Nanobody mutations against a C-type lectin domain-containing protein

Target, a C-type lectin domain-containing protein from Percomorphaceae (possibly a single domain of it): QNFYRWKKYMMEALVCLSLLQTGVSLDLRCSGPDWYEFADFCYKPFQDKKTWHDAQTACRNLGADLVSIHNQEEEDFLSLYSKGTSKWIGLKRNPTEGGYSWSDGTPVSHTNWGYGEPNDHEGREECVEMVSSTNGTFSWWNDLNCDAHQDWICRITKGKNPILPPVPPSPVPGK

Starting nanobody (VHH): QVQLQESGGGLVQAGGSLRLSCAASGNDFKYYKYGWYRQAPGKEREFVAAIRWSGGTRYADSVKGRFTISRDNAKNTVYLQMNSLKPEDTAVYYCASRAGAYWGQGTQVTVSS

Structure prediction before any mutation:
Amino acid sequence: QNFYRWKKYMMEALVCLSLLQTGVSLDLRCSGPDWYEFADFCYKPFQDKKTWHDAQTACRNLGADLVSIHNQEEEDFLSLYSKGTSKWIGLKRNPTEGGYSWSDGTPVSHTNWGYGEPNDHEGREECVEMVSSTNGTFSWWNDLNCDAHQDWICRITKGKNPILPPVPPSPVPGK
Amino acid sequence: QVQLQESGGGLVQAGGSLRLSCAASGNDFKYYKYGWYRQAPGKEREFVAAIRWSGGTRYADSVKGRFTISRDNAKNTVYLQMNSLKPEDTAVYYCASRAGAYWGQGTQVTVSS
């Protein structure tokens, strides 16, 4: 009985939100909590601090990738959700080919390098963070050692559901 | 999050030497690059030297051969050894990190002739 009442209330809330639409369709197109819709994509920030490669793997295990950023509007959106923090973004320097490329393979067209960036390279892998201002109103990019531990942002195409993470084991008594 | 504190500035005669220090607070010093910049009165701030996490260095042409940037990851400190100082080196020297997200307050260097 409580299950059916809950299901009915959830269905009515979803229909009401759809009928009142200005932007609320984000919930209907991006599955799960903390996946935020912008244009054709859904984005989720994570705060568990990982190396760039571990963050990339974490996104890919969800069916996503580390975020790519292609225009100033997308940059501004991501900065608002990152305020006062740094996030790994999917940009990395390829030591064999040189130059920077996105983890998801999309072309590099927009850049937002901070003061004095990018600069000399030593044939080593270099990874990129987005640094967001305290109130999130602007951001810039900085390259750093890929082994730093940072928060990150995943991106997935809107309309796809993220692969659910494994169900955590039940708490073990005494642990 | 990162706080940068410069020290070691002062008055010195031309041909002399000074060593500037930049103490960085916060985590993960060893993963980042740091730079020194300077600003003379009435002029724009200009690049002086930078050091990467790998130890690789870069210098402005005007200071090559006279200035040496170094770092000590155990002390979270970046140094600028300035030798053969000239009056045109007179400026406020700033330490910066993370593409200009963090700047120190600056330290004055005055080179008298």

The site spans strands and loops of the target. Its acidic residues Glu117, Glu126 and Asp143 meet Lys33 and Arg52 of the binder. CDR1 lies along the target's stretch from Leu144 to Gln150, while CDR3 reaches the target's Tyr115, Val131 and Trp140. Residues are numbered sequentially along each chain, not by an antibody scheme. All structures and binding changes here come from computational prediction, and none is measured in the lab.

1. Ala101Ile puts a larger, branched side chain in the binder's CDR3, where alanine rests against the target's Val131 and Trp140. Predicted binding is sharply reduced relative to the starting design. The mutant cannot be placed reliably on the target, so its contacts are unknown. Isoleucine branches at the beta carbon, and there may be no room for bulk so close to the backbone.

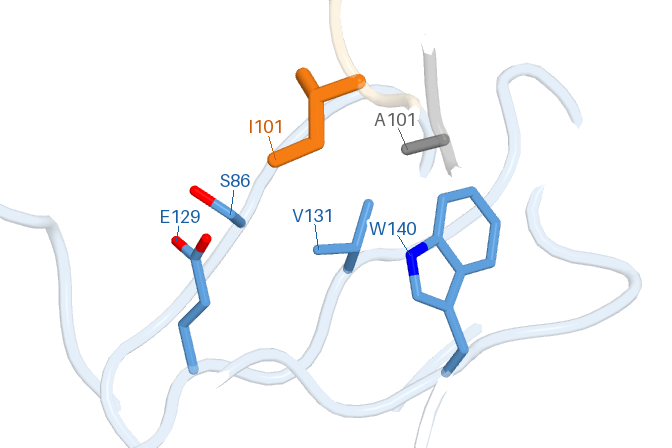
Ala101Ile, with the old side chain in gray, the new one in orange and target residues Ser86, Glu129, Val131 and Trp140 in blue. Each close-up shows one of several predicted models, with close polar atoms joined by dashes; only those that persist from model to model count as bonds in the text.

2. Tyr31Ser removes a ring from CDR1. The tyrosine lies against the target's Asn145, Asp147 and Ala148, and its backbone hydrogen bonds to that of Asn145. Computed binding goes down, and the mutation is dropped. No dependable binding arrangement emerges, but serine is probably too small to cover the same surface.

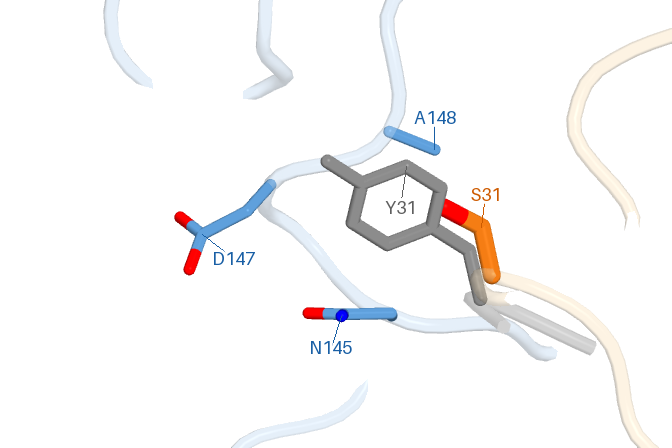
Tyr31Ser beside target residues Asn145, Asp147 and Ala148.

3. Trp53Leu changes the CDR2 residue that covers the target's Glu126, Asp143, Leu144 and Asn145. It is predicted to impair binding severely, so tryptophan stays. The modelled complex is too uncertain to inspect. Leucine is hydrophobic too, but presumably cannot replace a broad, flat ring on this largely polar patch.

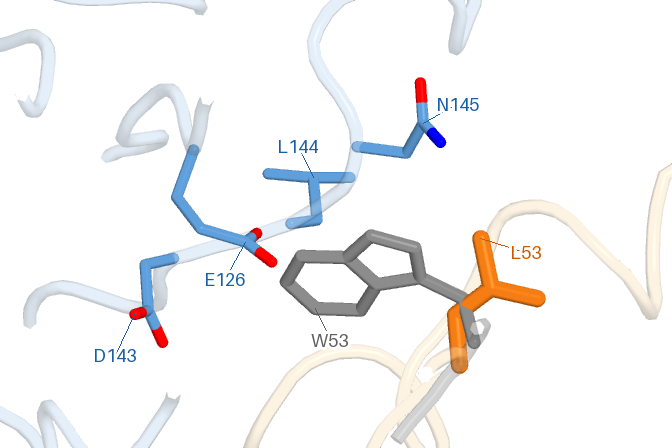
Trp53Leu with the target's Glu126, Asp143, Leu144 and Asn145.

4. Lys33Asn takes a positive charge out of CDR1. The lysine forms salt bridges with the target's Glu117 and Asp143 and a hydrogen bond with Asn119. Predicted binding is essentially unchanged, and the starting design is retained. Asn33 hydrogen bonds to the backbone of the target's Asp143. Elsewhere, binder Asp28 gains hydrogen bonds to target His149, while binder Tyr32 and Arg52 lose theirs to target Gln150 and Asp120, respectively. The gains and losses may roughly cancel.

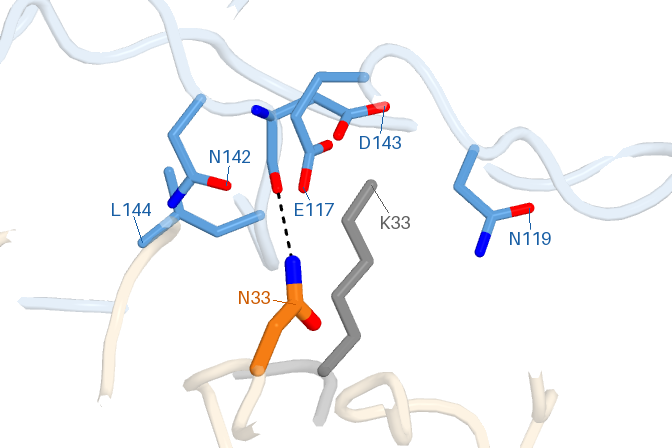
Lys33Asn among target residues Glu117, Asn119 and Asp143.

5. Tyr31Phe removes only the hydroxyl from the CDR1 ring that meets the target's Asn145, Asp147 and Ala148. The mutant comes out behind in the prediction and is set aside. Phenylalanine touches the same residues, but the backbone hydrogen bond to Asn145 disappears, as does the one between binder Ala99 and target Tyr115. New contacts from binder Asp28 to target Ala148 and His149 do not make up the difference. The hydroxyl may influence how the whole nanobody sits.

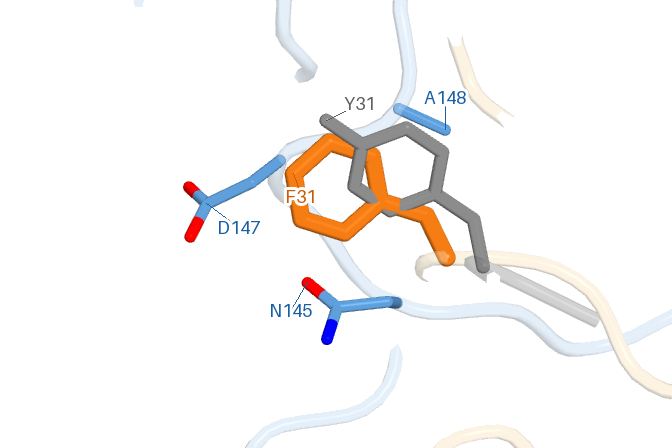
Tyr31Phe next to the target's Asn145, Asp147 and Ala148.

6. Tyr32Thr shortens the neighboring CDR1 residue, which leans on the target's Leu144 and hydrogen bonds to Gln150. The mutation is predicted to diminish binding and is not kept. The binder's placement becomes uncertain. Threonine has a hydroxyl, but likely lacks both the reach toward Gln150 and the surface to cover Leu144.

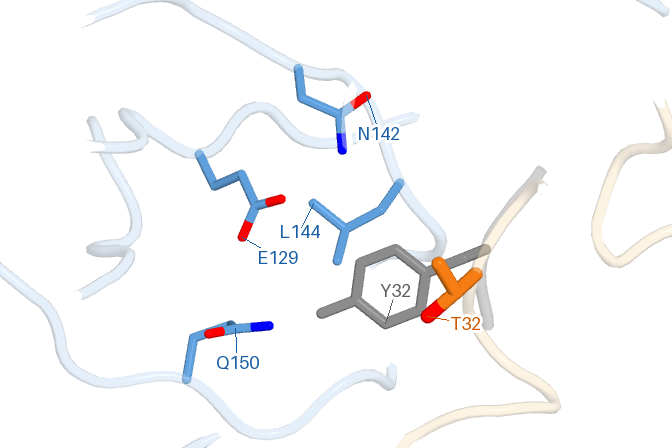
Tyr32Thr with target residues Glu129, Asn142, Leu144 and Gln150.

7. Asp28Asn swaps an acid for an amide in CDR1, where aspartate only grazes the target's His149. Predicted binding is improved, and this becomes the best design so far. Asn28 hydrogen bonds to the backbone of His149, and binder Tyr32 now touches and hydrogen bonds to target Glu129. The amide can donate a hydrogen bond, which a carboxylate cannot, and shedding negative charge may also suit this acidic site.

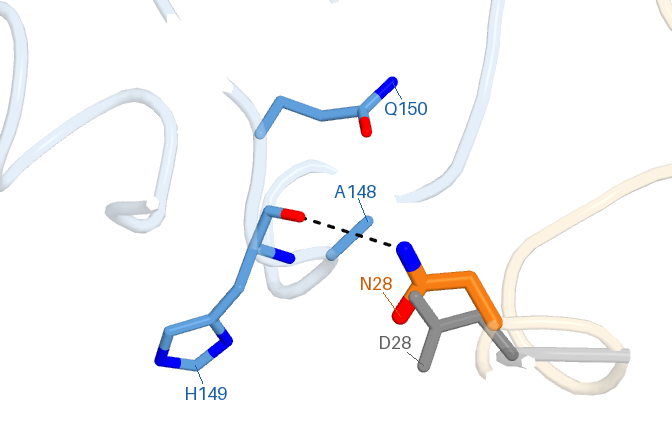
Asp28Asn near the target's Ala148, His149 and Gln150.

8. Trp53Phe, made with Asn28 in place, puts a smaller aromatic ring where the CDR2 tryptophan spans the target's Glu126 and Asp143 to Asn145. Computed binding goes down steeply, and the mutation is discarded. The prediction yields no trustworthy contacts. Together with the leucine result, this suggests that the position needs the full size of the indole, or perhaps its polar NH.

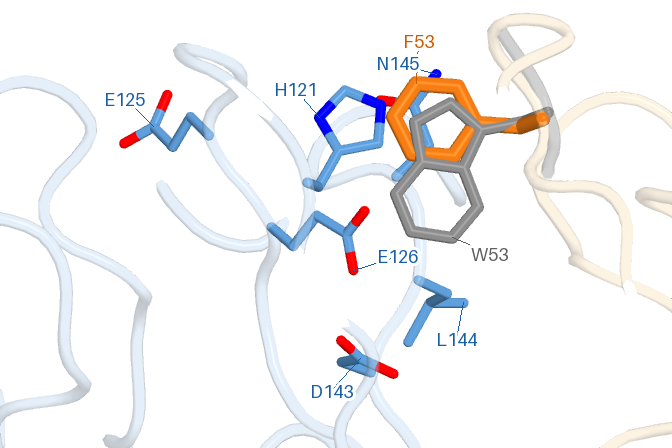
Trp53Phe with target residues including Glu126, Asp143, Leu144 and Asn145.

9. Tyr32Glu replaces the CDR1 tyrosine that now hydrogen bonds to the target's Glu129 and Gln150 and sits against Glu129 and Leu144. Predicted binding is reduced, so tyrosine remains. Glu32 loses those interactions and lies close to the like charge of Glu129, although binder Asn28 gains contact with target Ala148. Repulsion probably adds to the cost of losing the ring.

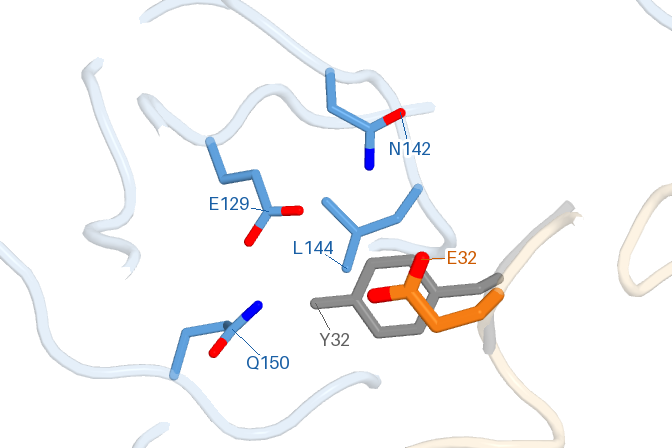
Tyr32Glu alongside the target's Glu129, Asn142, Leu144 and Gln150.

10. Arg58Ala trims a CDR2 arginine that rests on the target's Asn119. The mutant comes out behind the best design so far in the prediction. Alanine makes no consistent contact with the target. The loss could reflect the missing packing, weaker attraction to the acidic surface, or both.

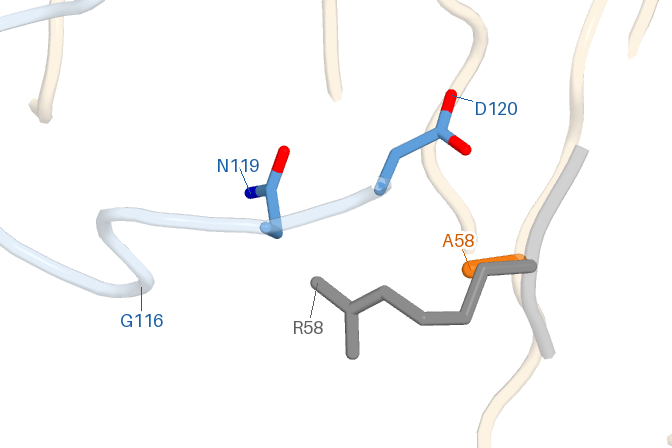
Arg58Ala with target residues Gly116, Asn119 and Asp120.

11. Ala99Phe enlarges a CDR3 residue that sits against the target's Gly114, Glu117 and Asn142 and shares a backbone hydrogen bond with Tyr115. It is predicted to diminish binding greatly, and alanine is retained. No reliable complex is found. With the two backbones so close, a phenyl ring probably cannot fit without pushing them apart.

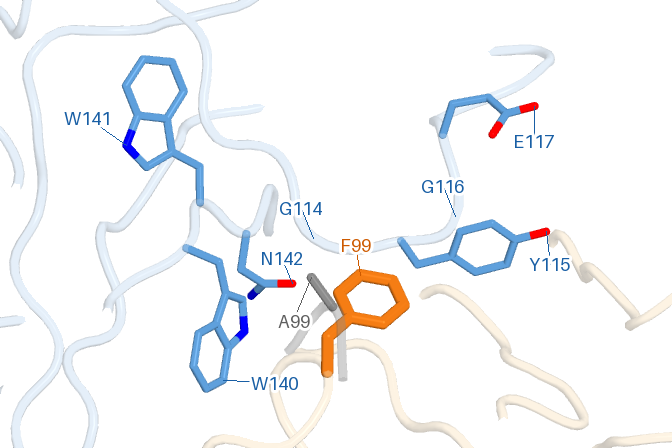
Ala99Phe amid target residues including Gly114, Tyr115, Glu117 and Asn142.

12. Tyr32Asn sets a small, neutral amide in CDR1, where tyrosine engages the target's Glu129, Leu144 and Gln150. Computed binding goes down, leaving the best design so far as it is. Asn32 only brushes the target's Glu129, Asn142 and Leu144. Binder Asn28 picks up contacts with target Ala148 and Gln150, while binder Arg52 stops packing against target Glu122. Since threonine, glutamate and asparagine all fall short, the common cause is likely the loss of tyrosine's ring and reach.

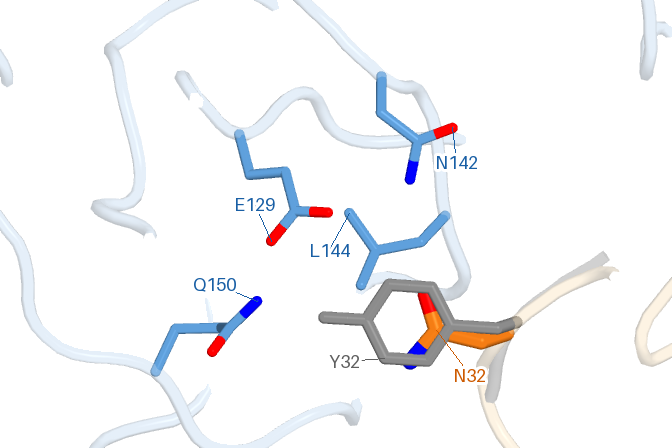
Tyr32Asn beside the target's Glu129, Asn142, Leu144 and Gln150.

13. Tyr31Pro alters both side chain and backbone at the CDR1 position that hydrogen bonds to the target's Asn145 and also touches Asp147 and Ala148. Predicted binding is strongly reduced, and the mutation is dropped. How this mutant would sit on the target is unclear. Proline lacks both the aromatic ring and a backbone NH, and its rigidity may distort the loop.

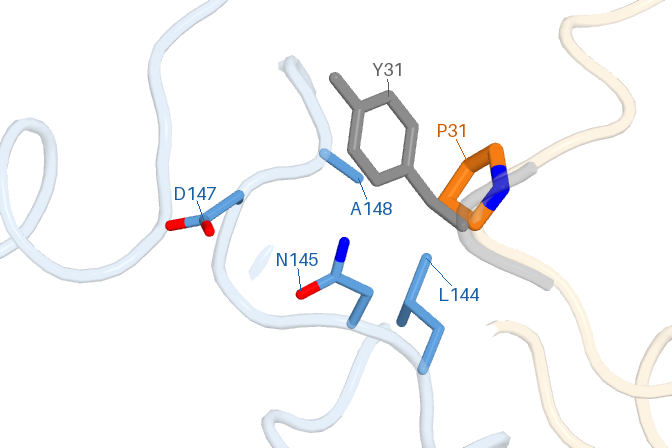
Tyr31Pro with target residues Leu144, Asn145, Asp147 and Ala148.

14. Ala101Phe adds a ring to CDR3, where alanine touches just the target's Val131 in the best design so far. The mutation is predicted to boost binding substantially and is carried forward with Asn28. Phe101 lies against the target's Val131, Ser132, Ser133, Phe138, Ser139 and Trp140. Binder Tyr102 also reaches Val131, and binder Arg98 takes over from Ala99 in touching target Asn142. The ring appears to cover a patch that alanine leaves open. Unlike isoleucine, phenylalanine carries its bulk beyond an unbranched beta carbon, which may let it fit.

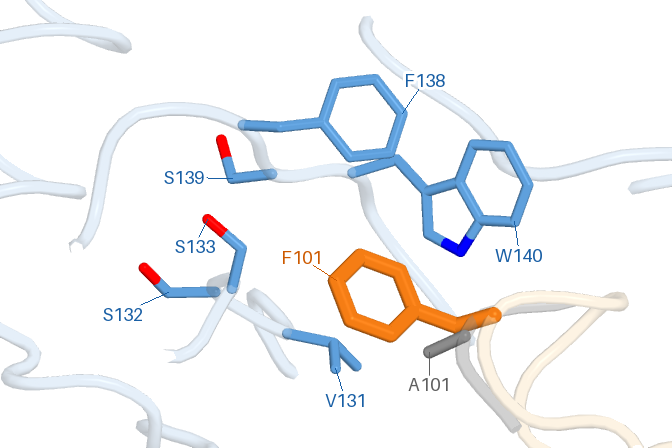
Ala101Phe with the target's Val131 to Ser133 and Phe138 to Trp140.

15. Phe101Val exchanges that CDR3 ring, which spans the target's Val131 to Ser133 and Phe138 to Trp140, for a compact aliphatic group. The mutant comes out far behind in the prediction, so phenylalanine stays. Its contacts cannot be read with any certainty. Valine is probably too short to cover the patch, and it shares isoleucine's beta branch. Shape seems to matter more here than hydrophobicity alone.

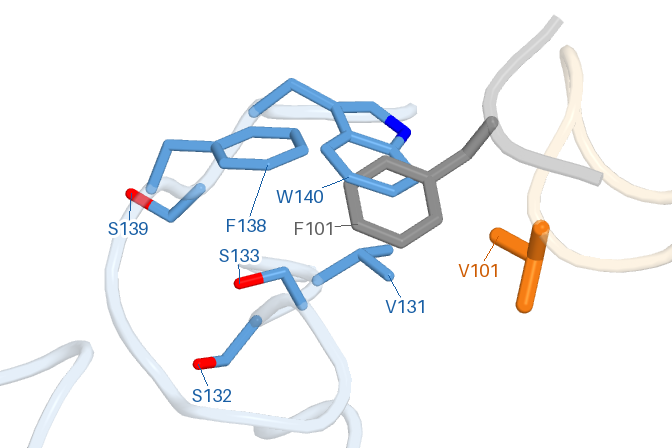
Phe101Val near target residues Val131 to Ser133 and Phe138 to Trp140.

16. Tyr31Val puts a short, branched side chain where the CDR1 tyrosine lies along the target's Asn145, Asp147 and Ala148. It is predicted to impair binding heavily and is not adopted. Valine keeps the backbone hydrogen bond and still touches Asn145 and Ala148, but no longer reaches Asp147. Binder Asn28 also loses its hold on target Ala148 and His149. The backbone bond alone thus seems insufficient, and the full tyrosine may help position the rest of CDR1.

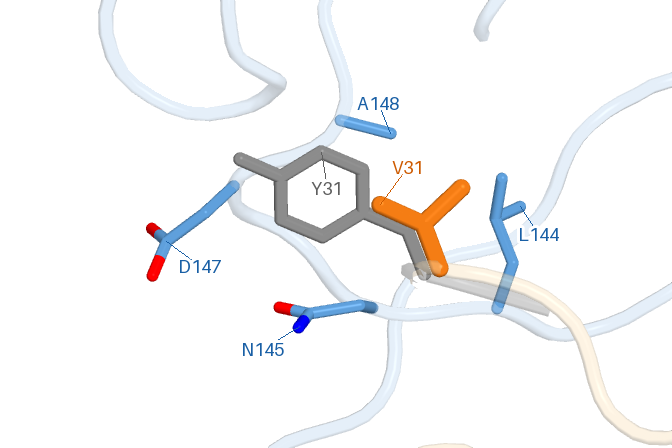
Tyr31Val next to the target's Leu144, Asn145, Asp147 and Ala148.

17. Arg98His changes a CDR3 arginine that, in the best design so far, touches the target's Val131 and Asn142 and hydrogen bonds through its backbone to Trp140. Predicted binding is about the same, and arginine is kept. Histidine preserves the Val131 contact and the hydrogen bond but not the Asn142 contact. The starting design's salt bridge from Arg98 to target Glu129 is already absent, which may explain why the charge matters little.

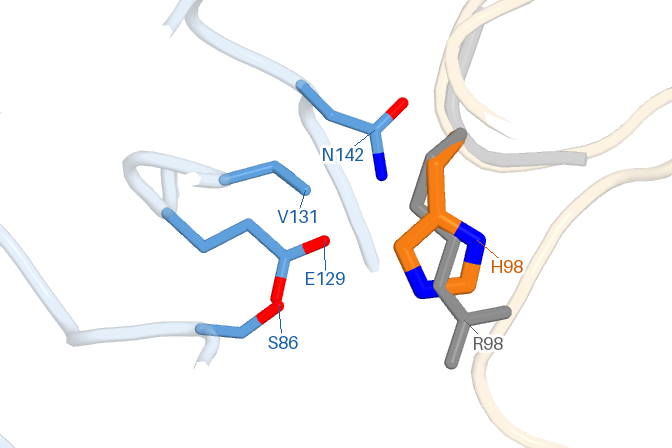
Arg98His with target residues Ser86, Glu129, Val131 and Asn142.

The best design overall carries Asp28Asn and Ala101Phe. It comes out far ahead of the starting design in the prediction, and its interface is modelled with confidence.

Final sequence: QVQLQESGGGLVQAGGSLRLSCAASGNNFKYYKYGWYRQAPGKEREFVAAIRWSGGTRYADSVKGRFTISRDNAKNTVYLQMNSLKPEDTAVYYCASRAGFYWGQGTQVTVSS

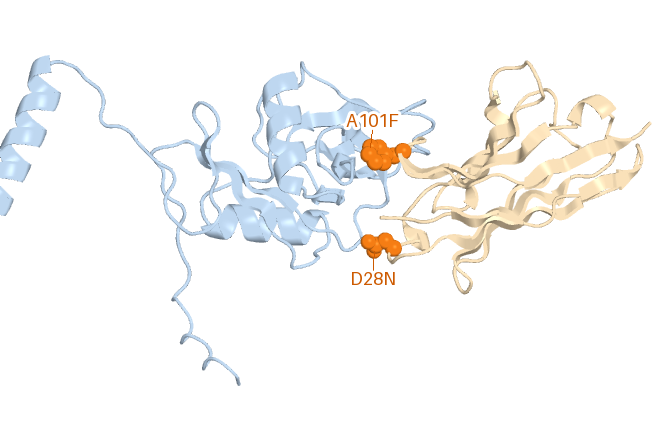
The whole final complex, with the target in pale blue, the binder in pale orange and the changed side chains, Asn28 and Phe101, as orange spheres.

Against this target, the predictions favor an interface carried by aromatic side chains of specific shape. Binder Tyr31 lies along the target's Asn145, Asp147 and Ala148, and binder Tyr32 covers Leu144 while hydrogen bonding to Glu129 and Gln150. Binder Trp53 spans the target's Glu126 and Asp143 to Asn145. Phenylalanine at binder position 101 gives the largest predicted gain, covering the target patch around Val131, Phe138 and Trp140.

Around these rings, the predictions favor neutral or positive polar groups on the binder: asparagine at 28 for the backbone of target His149, and arginine at 58 beside target Asn119. Binder Arg52 forms salt bridges with the target's Glu122, Glu126 and Asp143, though no trial tests it. Not every charge appears essential, since Lys33Asn and Arg98His each leave predicted binding about level. Position 99 appears best kept small. The predictions disfavor an acid at binder position 28 or 32, a bulky ring at 99, a beta-branched side chain at 101, and smaller replacements for the aromatics at 31, 32 and 53.